Minibinder variants against probable chorismate pyruvate-lyase

The target was a probable chorismate pyruvate-lyase from Pseudomonadota.

Target sequence: MQSLFGVHWQSSPPADIMPSSALYAWLVDPASLTEKVRSICHQDFSVEVIYHQNHPAPECALSELSIAPGTALLHREVLLCDGQTPLVFASSVLPVPALTGRFADIQNLGTRPLGHWLFAEPVLKRSSMRYVRLASSAALFARLKHLHLENASLPGRKTLFTGADYPFLVSEFFLPTLALRLED

Starting binder: DVLDELSEKNLKEYNEFIEAARKQFGDDFYVKVHRGEVNGQEMLVFLIIKKEDGKPVPYSYIALPVKKN

Folding the sequences together gives this model.
């Protein structure tokens, strides 16, 4: 199955992650990852905004998001941090025509976590999670060079939230700092 | 050349994006570009494409504004 990022997403977490591990439990948990990260912060939880722009849809987005060529997308990339320590990289893609009514404020989200709308809105339903493991050198992580993730292999997950006028795509990658913290 | 339409800042971002693609795929990719517009701002959308079994497969993209005249 092809996705917005051109990788082959799987129905199960990466095979090297033991089902008994905390990392596995976190990957498969449908609850808000934002709130789970907040619950384990030693310092202040924060959201670092890497990218938040409207742009025309790339051709690879058209079928997955059920959009026409030229449809505007909001593309948002964030780090979920414990103080200065990033734990999660999240990449969200939301068709702008769906950002109306109760979703309109998402355009001006700032450092507020997107999960507030995704988990607070009863009209939104998430699809089954899909999973991947990507090398830190993947082009998806091009804006993360300041994290110096050399030779890392990042477990990730994606889901679609349906019920608005168009689906919202959310992808989340667990950084090595989170994986280490969950081993303890 | 479409790259001449980018500001110096955005050309730097494009080059960093291409460097990441080169680390991921070596020379086994090409770039496809198309134009679009959001709120009156013309944009260039660059896709990283890899041929798989004879078919073009997009892997990632970057969208950058055309610089103002």
């Amino acid at each position: 199955m092809q996705s917005l990022f051109g990788v082959h997403w799987q129905s199960s977490p990466p095979a090297d992650i033991m089902p008994s591990s905390a990392l596995y439990a976190w990957l498969v948990d449908p609850a808000s990852l934002t709130e789970k990260v907040r619950s384990i912060c030693h310092q202040d939880f924060s959201v670092e905004v890497i990218y938040h722009q409207n742009h025309p849809a790339p051709e690879c987005a058209l079928s997955e998001l059920s959009i026409a060529p030229g449809t505007a997308l909001l593309h948002r990339e964030v780090l979920l941090c414990d103080g200065q320590t990033p734990l999660v990289f999240a990449s969200s893609v939301l068709p702008v025509p769906a950002l109306t009514g109760r979703f309109a404020d998402i355009q001006n989200l700032g450092t507020r976590p997107l999960g507030h709308w995704l988990f607070a809105e009863p009209v939104l339903k998430r699809s089954s999670m899909r999973y991947v493991r990507l090398a830190s050198s993947a082009a998806l992580f091009a804006r993360l060079k300041h994290l110096h993730l050399e030779n890392a292999s990042l477990p990730g997950r994606k889901t679609l939230f349906t019920g608005a006028d168009y689906p919202f795509l959310v992808s989340e990658f667990f950084l090595p700092t989170l994986a280490l913290r969950l081993e303890d | 050349d479409v790259l001449d339409e980018l500001s110096e800042k955005n050309l730097k971002e494009y080059n960093e994006f291409i460097e990441a693609a080169r680390k991921q795929f070596g020379d086994d990719f090409y770039v496809k570009v198309h134009r679009g517009e959001v709120n009156g701002q013309e944009m260039l959308v660059f896709l990283i494409i890899k041929k798989e079994d004879g078919k073009p497969v997009p892997y990632s993209y970057i969208a950058l504004p055309v610089k103002k005249n």

All structures and binding changes described here were predicted by computation, not observed in experiments.

A20S/E52M/Y61V was annotated as strongly affinity-reducing in the prediction, relative to the starting binder, which served as the first reference. The variant could not be placed reliably on the target. In the reference, binder A20 on the helix lay against target A142, and E52 only grazed target H8. Binder Y61, on the third strand, rested on target L4, H55 and P58 and hydrogen-bonded to H55 and H75. Valine lacks that reach and the hydroxyl, a plausible but unisolated cause.

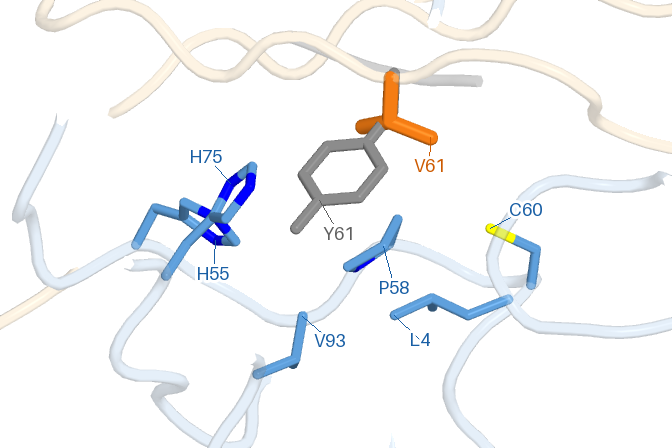
Y61V laid onto the earlier pose near target H55, P58 and H75, with the old side chain gray, the new one orange and target residues blue. Dashes in these pictures mark polar contacts in a single prediction; the text follows the consensus of the predictions, so the two can differ.

The predicted outcome of E37L/L47I/P58E for engagement of the target was a large loss. Again, no dependable pose emerged. Binder strand residues E37 and L47 had made only glancing contacts, while binder P58 had sat against target C60. A glutamate there may have been unwelcome so near target E59.

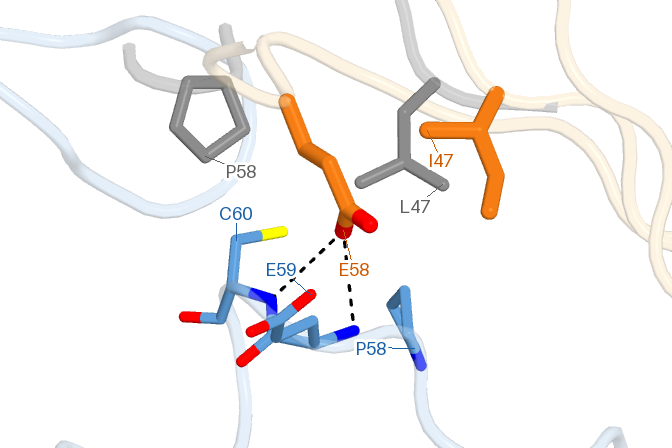
P58E and L47I beside target P58, E59 and C60.

The expected effect of Y61F on affinity was strongly detrimental. The binder's ring still lay on target L4, H55 and P58, but the hydrogen bonds to H55 and H75 were gone. Since only the hydroxyl was removed, those bonds probably mattered in this background.

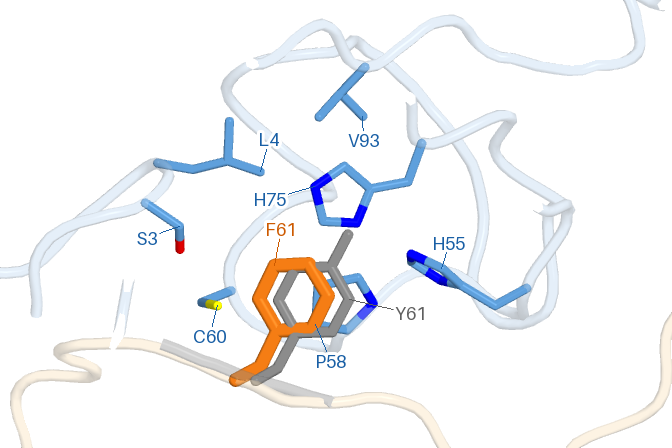
Y61F among target L4, H55, P58 and H75.

M43W was annotated as likely affinity-enhancing. On the binder's second strand, tryptophan covered target H55 and P56, as methionine had. The partners were unchanged, but a broad, rigid indole may have fitted their rings better than a flexible chain. This variant became the reference.

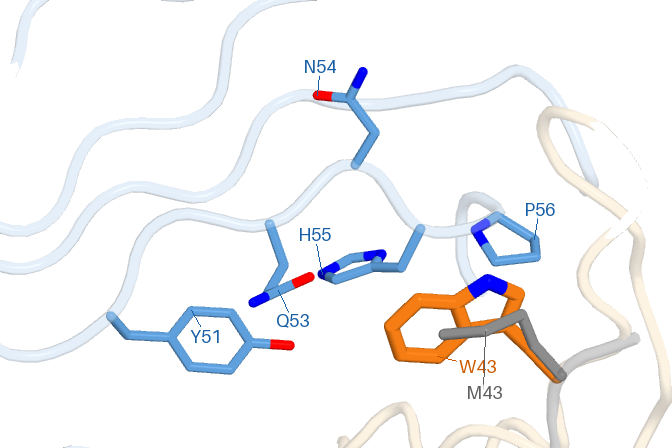
M43W beside target Q53, N54, H55 and P56.

For F25Y/S60D/Y61F, the modelled outcome was improved engagement. Binder Y25 on the helix and D60 on the third strand began to brush target F5. Binder F61 added F5 to its contacts with target H55 and P58, and binder E16 gained a salt bridge to target K145. Y61 had shown no hydrogen bonds in the M43W model, so losing its hydroxyl may have cost less this time. No swap could be credited alone, and all three were carried forward.

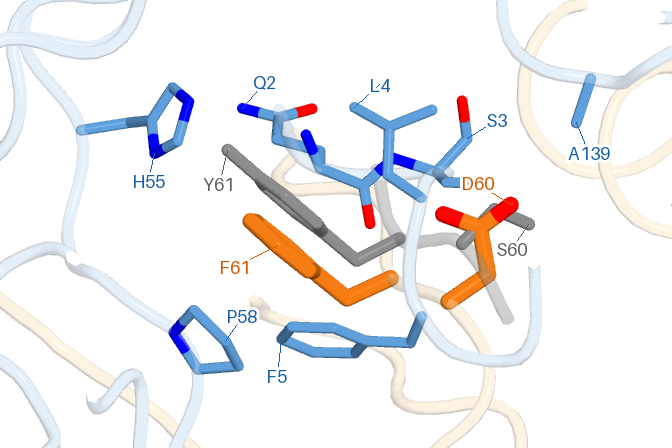
Y61F and S60D near target F5, H55, P58 and A139.

The predicted effect of H34E/W43Y/Y59L on affinity was severely detrimental. On the binder's first strand, E34 kept histidine's hydrogen bond to the backbone of target E59, but lost contact with target P58 and brought two negative charges together, probably a penalty. Binder Y43 bonded to the target N54 backbone but no longer reached Q53. Binder L59, on the third strand, traded contact with target G6 for a light touch on M1 to S3.

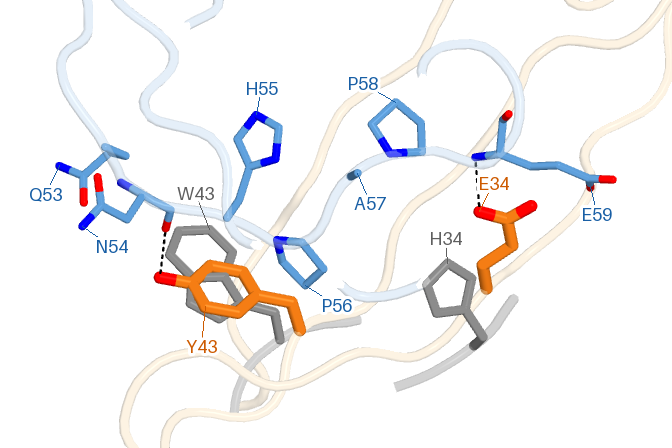
W43Y and H34E along target Q53 to E59.

The prediction marked Q24H/H34V/Y59L as affinity-reducing. On the binder's helix, H24 stayed against target A138 but exchanged a hydrogen bond to the A139 backbone for one to S137. Binder V34, short and nonpolar, lost histidine's hold on target P58 and E59, while L59 left target G6 for a backbone bond to S3. The empty contact at position 34 may have contributed.

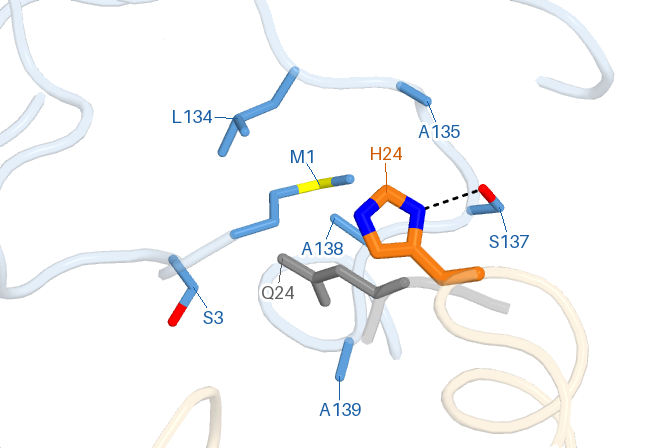
Q24H near target S137, A138 and A139.

The computed outcome of W43M/Y59L/F61Y was a large loss of engagement. Binder Y61 regained its hydrogen bonds to target H55 and H75, and L59 paired backbone to backbone with target G6. However, binder M43 gave up target Q53, and H34 lost target P58 and its bond to the E59 backbone. Removing the tryptophan was a likely contributor, given its earlier benefit alone.

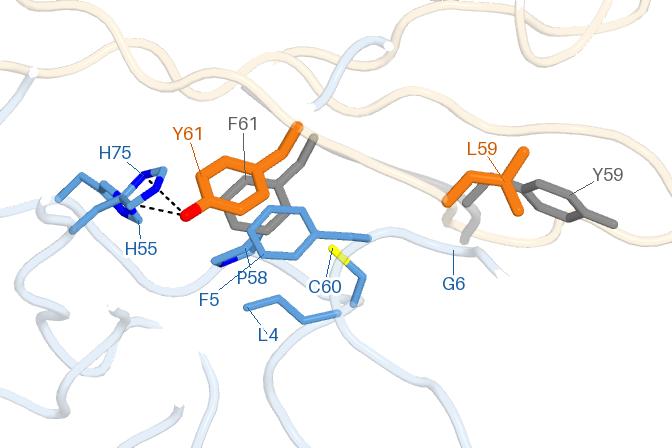
F61Y and Y59L near target G6, H55, P58 and H75.

E13K/E16M/A63D was expected to have a strongly detrimental effect on affinity. The model found no trustworthy placement. Binder helix residues E13 and E16 had formed salt bridges with target R143 and K145, and neither replacement could do so. A63D also put a charge where the binder's third strand had fitted against target H55. Any of these could have been responsible.

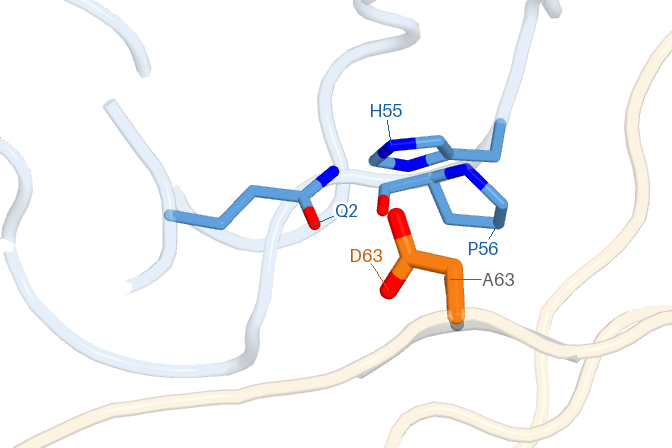
A63D laid onto the earlier pose near target Q2, H55 and P56.

K23Q/Q24R/E37V was annotated as probably affinity-reducing. Binder position 23 stayed off the target, and position 37 still only skimmed target P56. The visible change was at binder R24, which lost glutamine's contact with target A138 and its bond to the A139 backbone, merely grazing A135 and S137. Arginine may have fitted this loop poorly.

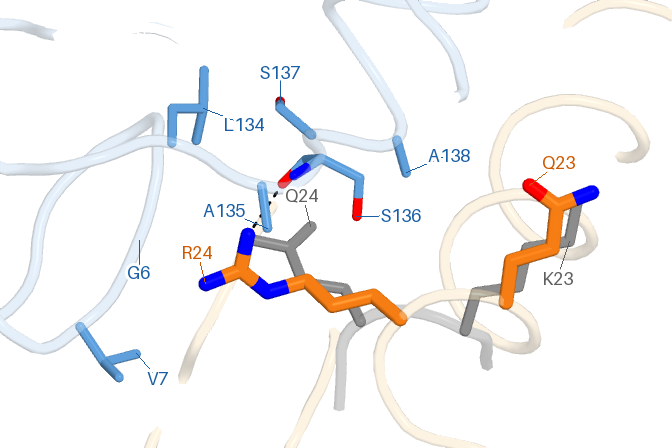
Q24R and K23Q near target A135, S137 and A138.

The predicted outcome of L47N/Y59L/F61Y was an improvement in engagement. On the binder's second strand, L47 had leaned on target C60, whereas N47 lay against target E59 and hydrogen-bonded to its backbone. Binder H34 moved its own bond from that backbone to target A57. Binder L59 paired with the target G6 backbone, and Y61 bonded to target H55 and H75. Those two swaps had also appeared in the losing W43M variant, suggesting that keeping W43, adding N47, or both made the difference. This became the reference.

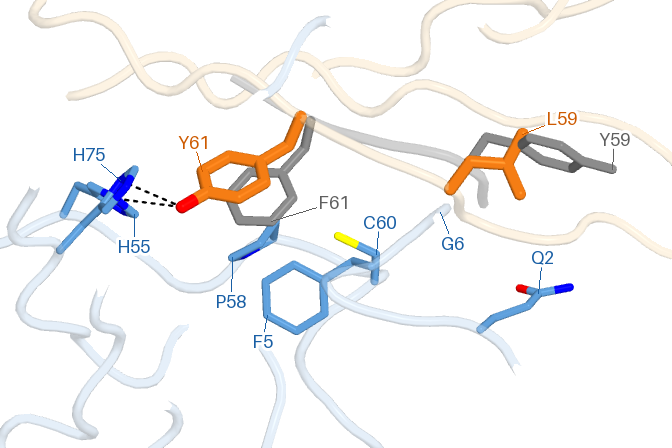
F61Y and Y59L beside target G6, H55, C60 and H75.

For E13D, essentially no effect on affinity was expected. The shorter acid on the binder's helix lost the salt bridge to target R143, which suggested that this bridge contributed little. The reference kept E13.

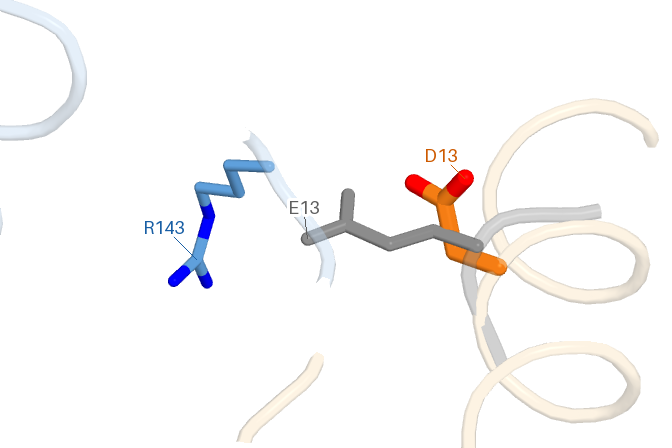
E13D near target R143.

N10D/N47F/L59Y was annotated as sharply affinity-reducing in the model. Binder position 10 made no lasting contact either way. Binder F47 lay on target P58 and E59 but could not replace asparagine's hydrogen bond, and Y59 lost the backbone pairing with target G6. Binder Q24 also let go of target A138 and A139, so the damage apparently spread beyond the swapped sites.

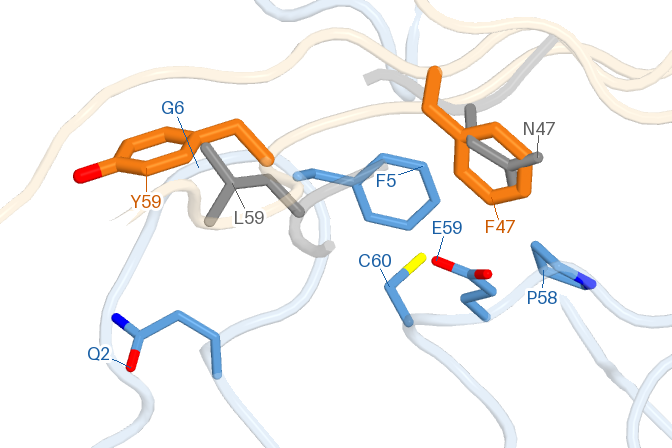
L59Y and N47F near target G6, P58 and E59.

The modelled outcome of Q24P/W43F/D60A was a large loss. Binder P24 left target A138 and A139 for S137, and proline could also have distorted the helix. Binder F43 kept target H55 and P56 but lost Q53 and the hydrogen bond that W43 made to the N54 backbone in this reference, having no ring NH to donate. Binder A60 shed only faint contacts.

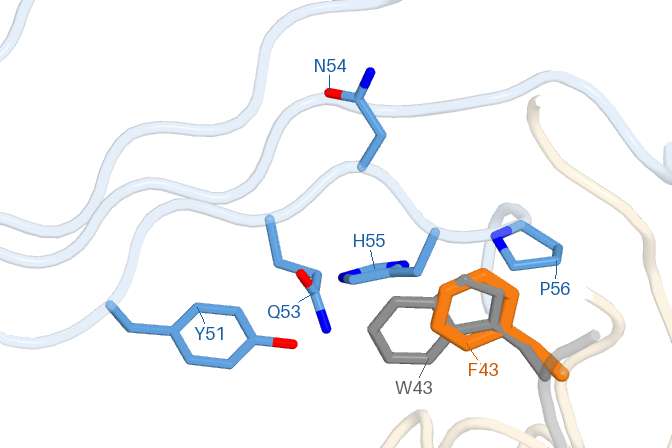
W43F beside target Q53, N54, H55 and P56.

The computed effect of V38T/E52T/D60W on affinity was strongly detrimental. On the binder's first strand, T38 kept valine's contacts with target N54, H55, P56 and A72 and added a bond to the N54 backbone, while T52 stayed clear. Binder W60 settled against target A139, but binder A20 lost that residue, Q24 lost target A138, and E13 lost target R143. The bulky indole may have crowded the helix away.

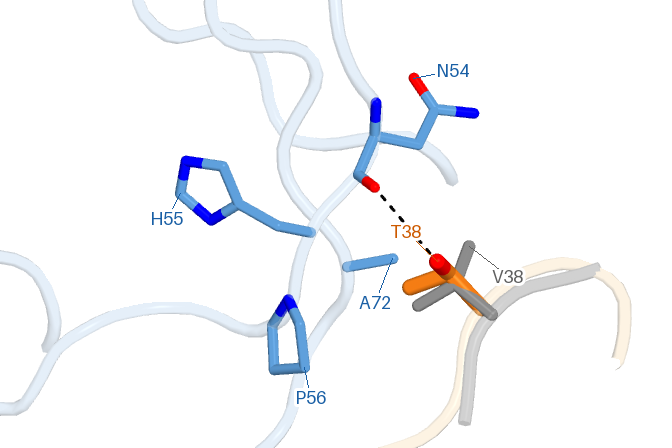
V38T among target N54, H55, P56 and A72.

K9S/Q24E/A63Y was annotated as likely to reduce affinity greatly. Binder position 9 remained out of contact, and E24 left target A138 and A139. Binder Y63 reached beyond target H55 to P58 and H75, hydrogen-bonding to the latter. The binder shifted, however, and its helix lost further contacts with target A139 and R143. Tyrosine may have needed more room than the original pose allowed.

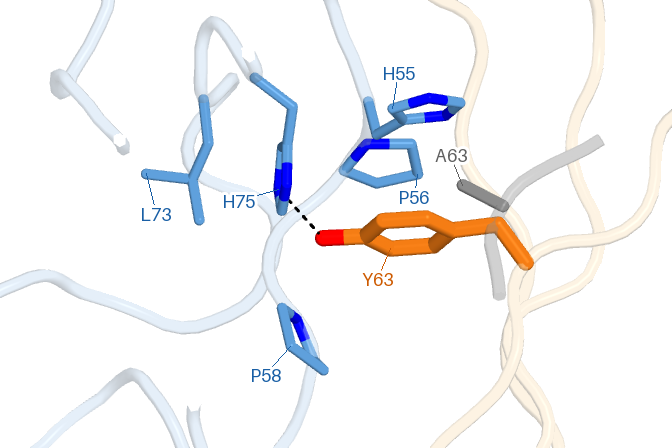
A63Y near target H55, P58 and H75.

The best design overall was the L47N/Y59L/F61Y variant, predicted to bind far better than the starting binder, with a confidently modelled interface. Its net swaps were F25Y/M43W/L47N/Y59L/S60D, since position 61 had returned to tyrosine.

Final binder: DVLDELSEKNLKEYNEFIEAARKQYGDDFYVKVHRGEVNGQEWLVFNIIKKEDGKPVPLDYIALPVKKN

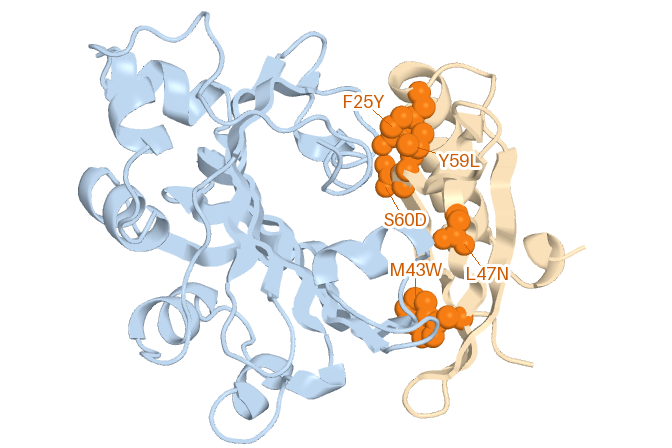
The final complex, with the target pale blue, the binder pale orange and the side chains that differ from the start as orange spheres.

The predictions favored a binder whose strands covered target Q53 to C60. Tryptophan at binder position 43, over target H55 and P56, had the clearest support, with compact nonpolar V38, V45, P58 and A63 completing that surface. Tyrosine at binder position 61 could bond to both target H55 and H75, although phenylalanine was tolerated in one combination. Binder H34, N47 and Q24 supplied polar side chains for the target backbone at A57, E59 and A139, and L59 paired through its own backbone with target G6. Evidence for these came from combined swaps, and L59 also appeared in several losing variants.

The predictions argued, mostly through combinations as well, against acids near target E59, smaller residues at binder position 43, bulky rings at 60 or 63, and replacing Q24. The binder's salt bridge to target R143 appeared dispensable, while variants that loosened the helix from target A138 and A139 fared worse.